The starting design is a 76-residue minibinder whose two helices, joined by a loop, lie against strands and loops of the beta subunit of DNA polymerase III from Vibrio.

Target sequence: MKKIGLASLVMALLSGCSSPQVNWLQDSSAVISNITIGLKSNLWINQMPTANESEIPLVHGTLRLDSSAILPANLTIDALMVQQRDKNWLVGSESLDLRTQSEDQWEVVFEWPMQLNVDKPVNVALQLSDGTTAQWLIEKSVFIDKVY

Starting binder sequence: MERLRRRLRKVQRLLRRHRVAFRRFLRRFARALASGEDPSENRYYAAQYRARRENGRRLEELEREVRRELRREAAQ

This is the structural model for those sequences.
Amino acid sequence: MKKIGLASLVMALLSGCSSPQVNWLQDSSAVISNITIGLKSNLWINQMPTANESEIPLVHGTLRLDSSAILPANLTIDALMVQQRDKNWLVGSESLDLRTQSEDQWEVVFEWPMQLNVDKPVNVALQLSDGTTAQWLIEKSVFIDKVY
Amino acid sequence: MERLRRRLRKVQRLLRRHRVAFRRFLRRFARALASGEDPSENRYYAAQYRARRENGRRLEELEREVRRELRREAAQ
């Protein structure tokens, strides 16, 4: 009975580029090129009936990447995943507005329609790539600000 | 005429909710600005500020519109 962490190793390897599967059990910080990177997510939805004629809530987000050192110039943001319970929303890089605020703090801004429960938290993941491999940087249990 | 009065009461409830929420938000925004520690958080609050101001503007405009309609029906 060989129950070494083979399944965990396989899960880590399968978090790669062809499938947008996020391991929500991983650590919330990521290490890339010996730099530790954290995610802080700020989300809001305008709750006023006059603000949005669409039936689907428009989620606004500002995602801050904080690092222990200067972020690598070759680092890219390839996708955003938002999860609530068993629902997932994938936002491609073409819909993400990357802003470099400083060498050790990047900001990703987005707006995306998501049919979700505004009163329950979501899990947020950004896909980071250094040109060779991709990793998900996550933040779990993110509450959404309701704007009135 | 009863439909218009119900609509006016609903708009007025939304305005009160907005005004309470906006005052609480402004305190959070003022604290964030005073700390000066996080430009990203300040931009996040600035975007909310614009949306909240617009919510108030639209509701006030809607209240005026409903009041005008009530006056027109009362004159009939």

All structures and binding outcomes here are computational estimates, and none has been measured. On the binder's first helix, L14 rests on target M48 and P49, while R17, H18 and A21 gather around the target's terminal Y148. Binder D38, in the loop, forms a salt bridge with target R64. On the second helix, S40 and R43 reach target E107, and Y44, Q48 and A51 lie against target W44. Further along, binder R52 meets target V147, N55 hydrogen-bonds to target N46, and R58 and L59 touch target T50 and M48, respectively. Mutations always refer to the binder, and each mutant is compared with the parent, the best design up to that point.

With L62Y, predicted affinity for the target worsens sharply. Binder L62, on the second helix, only grazes target T50, and the tyrosine finds no lasting partner. Binder L14 also loses touch with target M48, but these small differences do not explain so large a drop.

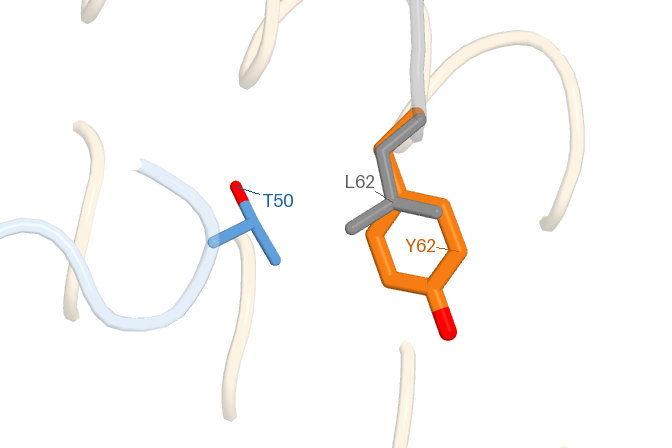
L62Y near target T50, with the old side chain in gray, the new one in orange and target residues in blue. In every panel, a dashed line is a polar contact in that particular model; the text counts only contacts that most of the models share.

It seems that Y44V, placed in the parent, is of little consequence for predicted binding. The tyrosine lies across target N42, L43, W44 and T62 and hydrogen-bonds to D145 and the L43 backbone. Valine keeps only the packing on N42 and T62, and binder R43 and R58 lose hydrogen bonds as well. The tyrosine's polar contacts may barely repay the cost of displacing water. The parent is retained.

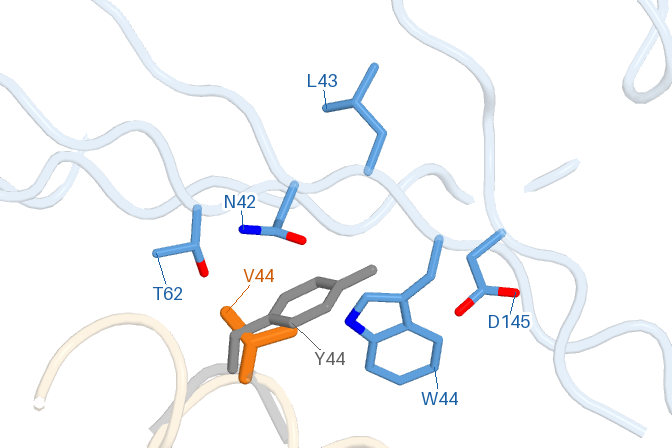
Y44V beside target N42, L43, W44, T62 and D145.

Carrying L62F, the binder is essentially unchanged in predicted binding, and the parent stays. Like tyrosine, phenylalanine makes no stable contact. Binder L14 again leaves target M48, so that loss alone is unlikely to account for the L62Y result.

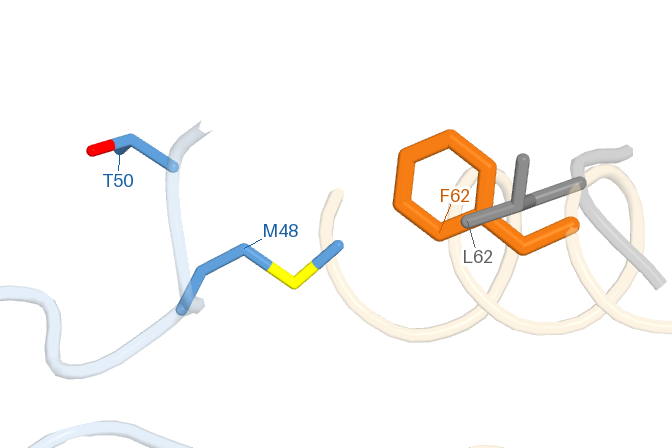
L62F with target M48 and T50.

The N55A change greatly decreases the binder's computed affinity, and no reliable binding pose emerges. In the parent, this second-helix asparagine hydrogen-bonds to target N46 while fitting between M48 and Y148. Alanine has neither the polar group nor the reach, which suggests that the amide helps fix the helix in place.

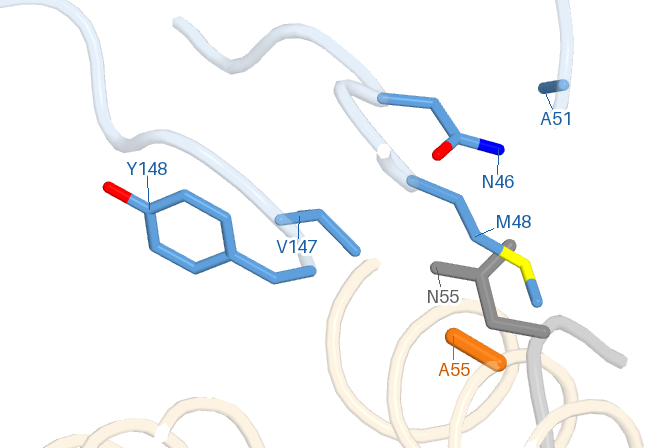
N55A among target N46, M48, A51, V147 and Y148.

For R17K+A51R+R58Y, predicted affinity falls steeply. The original residues touch target Y148, W44 and T50, respectively, but the mutant docks differently: K17 brushes target E94, R51 lies on L90, and Y58 meets W112 and P113. These contacts belong to another pose, and the loss cannot be assigned to any one mutation.

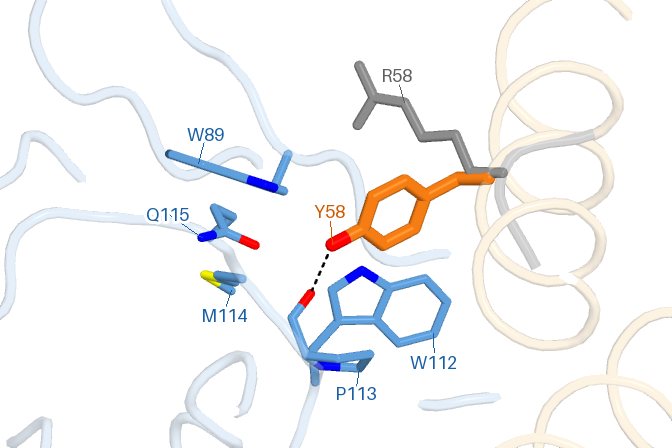
R58Y with target W89, W112, P113, M114 and Q115, the parent binder overlaid on the mutant's pose.

R52Y appears favorable to predicted binding. Arginine at this second-helix position packs against target V147, whereas tyrosine covers both V147 and Y148. A flat aromatic ring plausibly suits this hydrophobic end of the target better than a flexible, charged chain. Although binder L14 loses contact with target M48, the mutant becomes the parent.

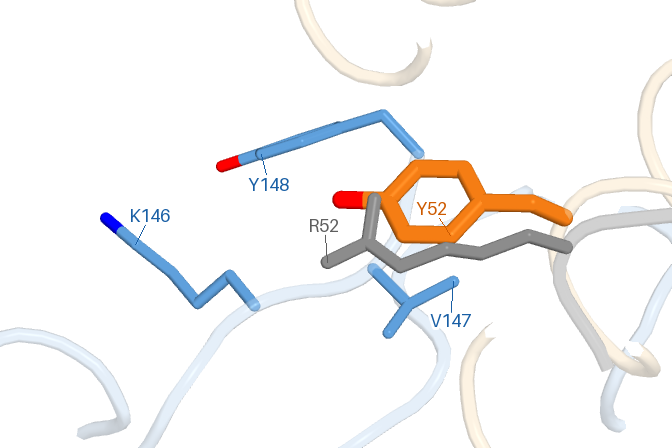
R52Y beside target K146, V147 and Y148.

Carrying R7Q+Y44V+A51Q, the binder is improved in predicted binding, and all three mutations pass into the new parent. Position 7, on the first helix, has no lasting contact before or after, and V44 again keeps only target N42 and T62. Where A51 touches just target W44, the longer glutamine also reaches N46 and V147. Binder R28 gains a salt bridge to target D145, the tyrosine's former partner, while S40 loses its hydrogen bond to target E107. The wider coverage by Q51 is a plausible source of the gain, but no mutant isolates it.

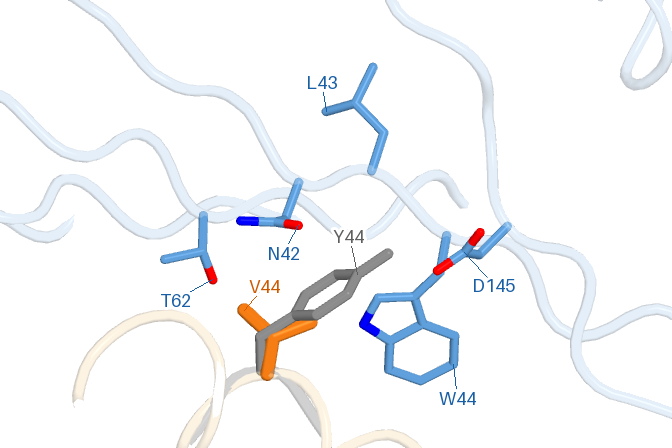
Y44V with target N42, L43, W44, T62 and D145.

Within the binder, K10I strongly decreases expected affinity and leaves the pose uncertain. The first-helix lysine has no persistent target contact, so contacts do not explain the result. An exposed charge may matter to the helix or to longer-range electrostatics, though this is conjecture.

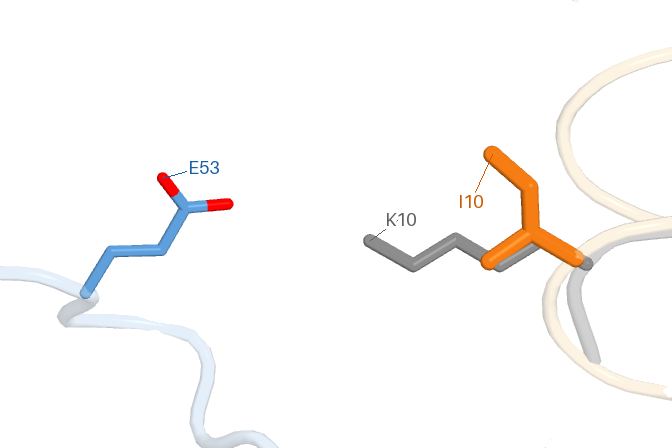
K10I near target E53, with the mutant overlaid on the parent's pose.

With L14I+V44I+L59V, predicted affinity worsens. I14 adds target M48 to its contact with P49, I44 touches the same N42 and T62 as valine, and V59 still meets M48. Nearby, binder H18 gains contact with target M48 as R58 loses it, and binder S40 leaves target R64. All three new residues are beta-branched, a shape that helices accommodate less readily than leucine, but their separate effects are unknown.

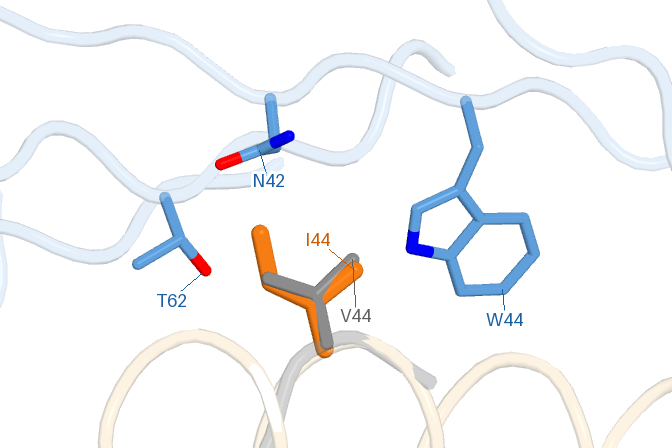
V44I against target N42, W44 and T62.

R17D+H18V+N55S appears highly unfavorable to predicted binding. All three positions still touch target Y148, yet V18 cannot make the histidine's hydrogen bond to its backbone. S55 keeps the asparagine's own bond to that backbone but loses the one to target N46. New hydrogen bonds from binder S40, Q51 and Y52 do not compensate. The result agrees with N55A, although the lost histidine and the charge reversal at 17 may also contribute.

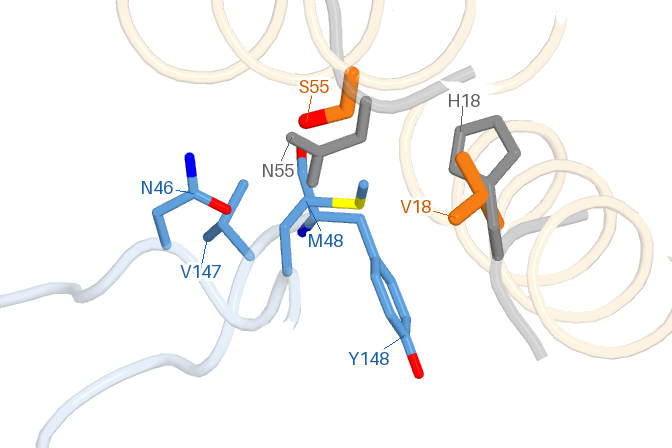
N55S and H18V with target N46, M48, V147 and Y148.

Carrying L14M+A21R+R58N, the binder is severely impaired in predicted binding, with no dependable pose. In the parent, these positions rest on target P49, Y148 and M48, respectively. Arginine may crowd Y148 where alanine fits closely, and asparagine may fall short of M48, but the effects cannot be separated.

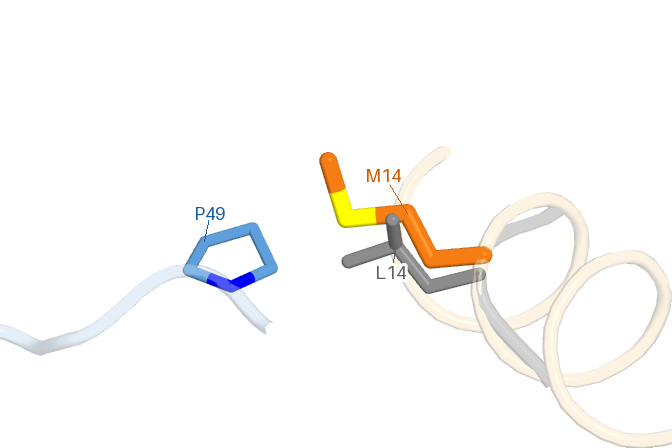
L14M near target P49, with the mutant overlaid on the parent's pose.

Q51W greatly lowers computed affinity, and the model cannot place the binder with confidence. The glutamine fits among target W44, N46 and V147. Since both alanine and glutamine are accommodated here, the rigid indole is probably too bulky for the space.

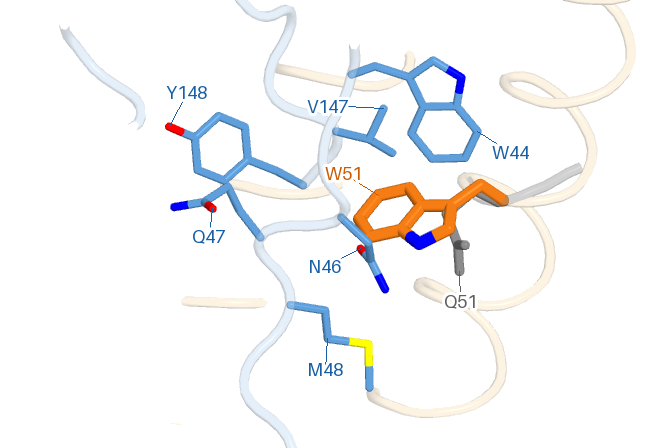
Q51W among target W44, N46, Q47, M48, V147 and Y148, with the mutant overlaid on the parent's pose.

For R17K+R31A+D38P, predicted affinity is much worse. The binder adopts another pose, with K17 on target E94 instead of Y148. Proline at loop position 38 removes the salt bridge to target R64, and position 31 has no stable contact in either form. Both mutants containing R17K relocate, which casts suspicion on it, although it never appears alone.

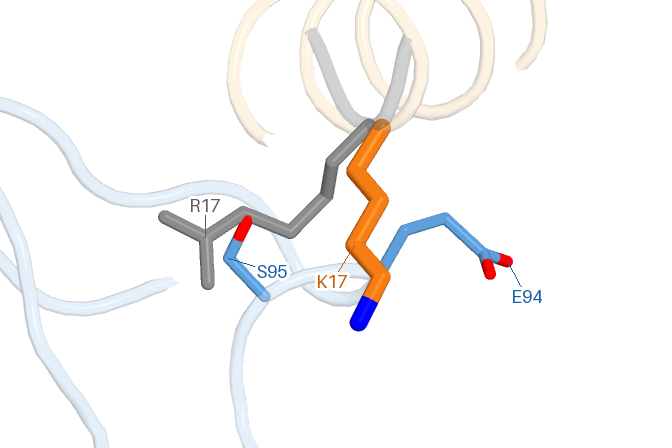
R17K with target E94 and S95, the parent binder overlaid on the mutant's pose.

It seems that L59A is unfavorable to predicted binding. Leucine packs against target M48, which alanine scarcely reaches. As in the mutant containing L59V, binder H18 gains contact with M48, R58 loses it, and S40 leaves target R64. The shared pattern suggests that a full-length leucine helps seat the second helix on the methionine.

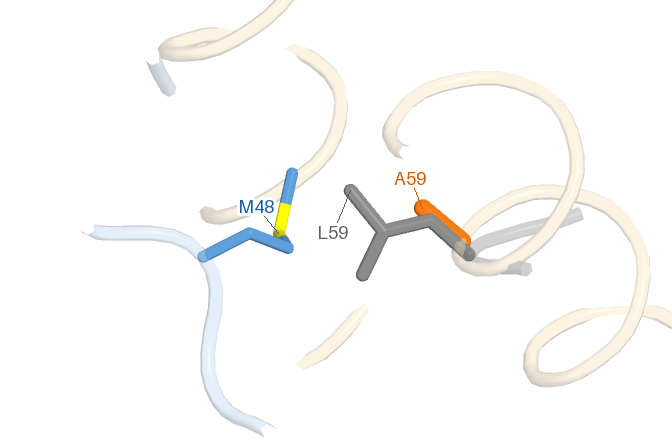
L59A beside target M48.

Carrying L14T+H18Y+D38S, the binder is far weaker in predicted binding and has no well-defined pose. The mutations replace the hydrophobic partner of target P49, the histidine bonded to the Y148 backbone, and the charge paired with target R64. Any of these, or their sum, could be responsible.

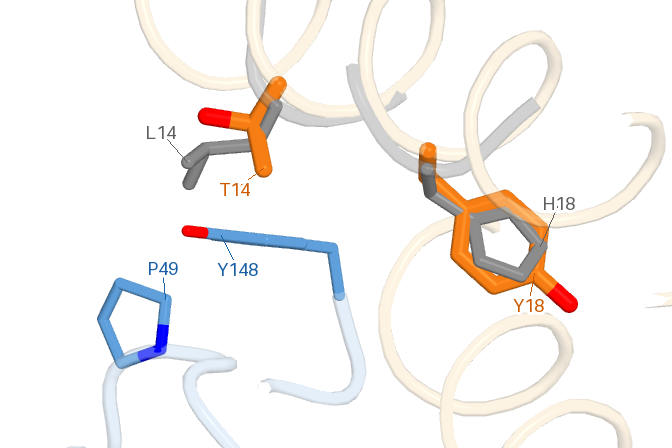
L14T and H18Y near target P49 and Y148, with the mutant overlaid on the parent's pose.

The R43Y+Q51T+Y52W combination markedly decreases expected affinity. Binder R43 packs on target Q101 and forms a salt bridge with E107, whereas Y43 turns to R99 and V109. T51 keeps the glutamine's partners, but W52 only skims target V147 and Y148, so the larger ring buys no extra coverage. Binder H18 loses its packing on Y148, and E37 replaces D38 opposite target R64. The lost charge pair at 43 and the looser fit around Y148 are both plausible causes.

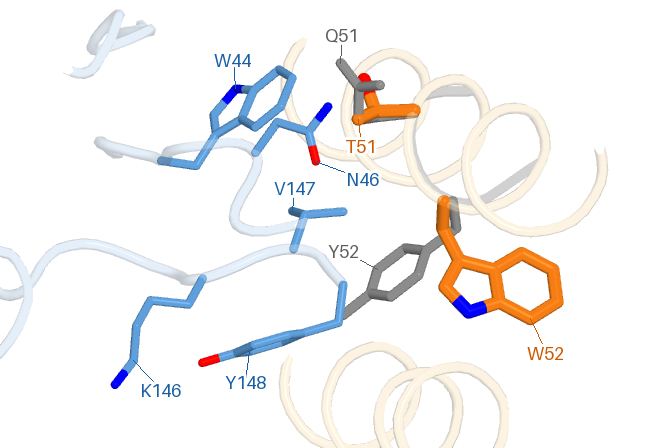
Q51T and Y52W with target W44, N46, K146, V147 and Y148.

With L62Y in the current parent, predicted affinity is maintained, and the mutation is not adopted. Neither leucine nor tyrosine holds a target contact, though binder S40 regains its hydrogen bond to target E107. The contrast with the same mutation in the starting design shows that an outcome can depend on the surrounding sequence.

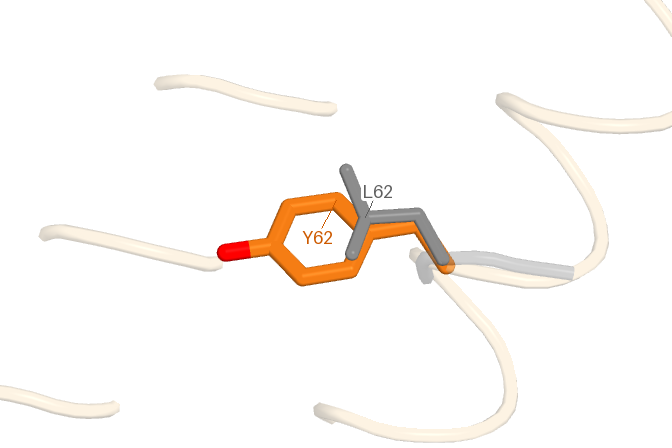
L62Y, with no target residue near enough to be drawn.

The best design overall is the starting binder with R7Q+Y44V+A51Q+R52Y. Its interface is modelled with confidence, and its predicted binding is far better than that of the start.

Final binder sequence: MERLRRQLRKVQRLLRRHRVAFRRFLRRFARALASGEDPSENRVYAAQYRQYRENGRRLEELEREVRRELRREAAQ

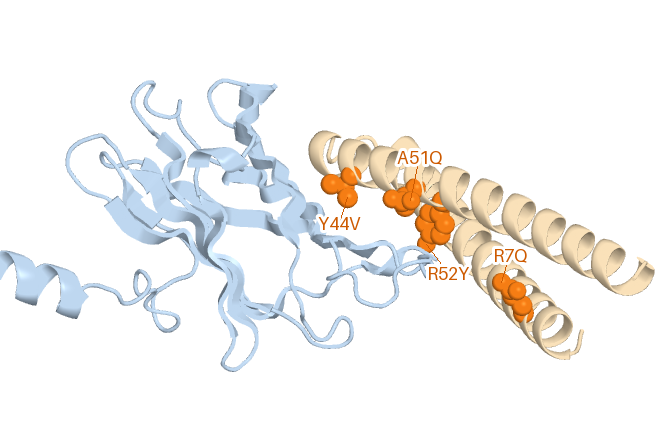
The final complex, with the target in pale blue, the binder in pale orange and the side chains that differ from the start as orange spheres.

The predictions favor a binder that closely covers target W44, N46, M48, V147 and Y148. The clearest evidence, from single mutations, supports asparagine at binder position 55 to hydrogen-bond with N46, tyrosine at 52 to cover V147 and Y148, and leucine at 59 against M48. Position 51 suits a side chain of moderate size such as glutamine, and valine suffices at 44. Binder Q48, which packs on W44 and hydrogen-bonds to D145, is never varied.

Evidence from combined mutations is less direct, but it favors keeping binder L14 on target P49, R58 on target M48, and R17, H18 and a small A21 around target Y148. Complementary charges flank this core, with binder D38 and R43 opposite target R64 and E107, and the unvaried R28 opposite D145. The predictions argue against shortening residue 55 or 59, placing tryptophan at 51, or exchanging the lysine at 10 for isoleucine, and they show no benefit from an aromatic ring at 62.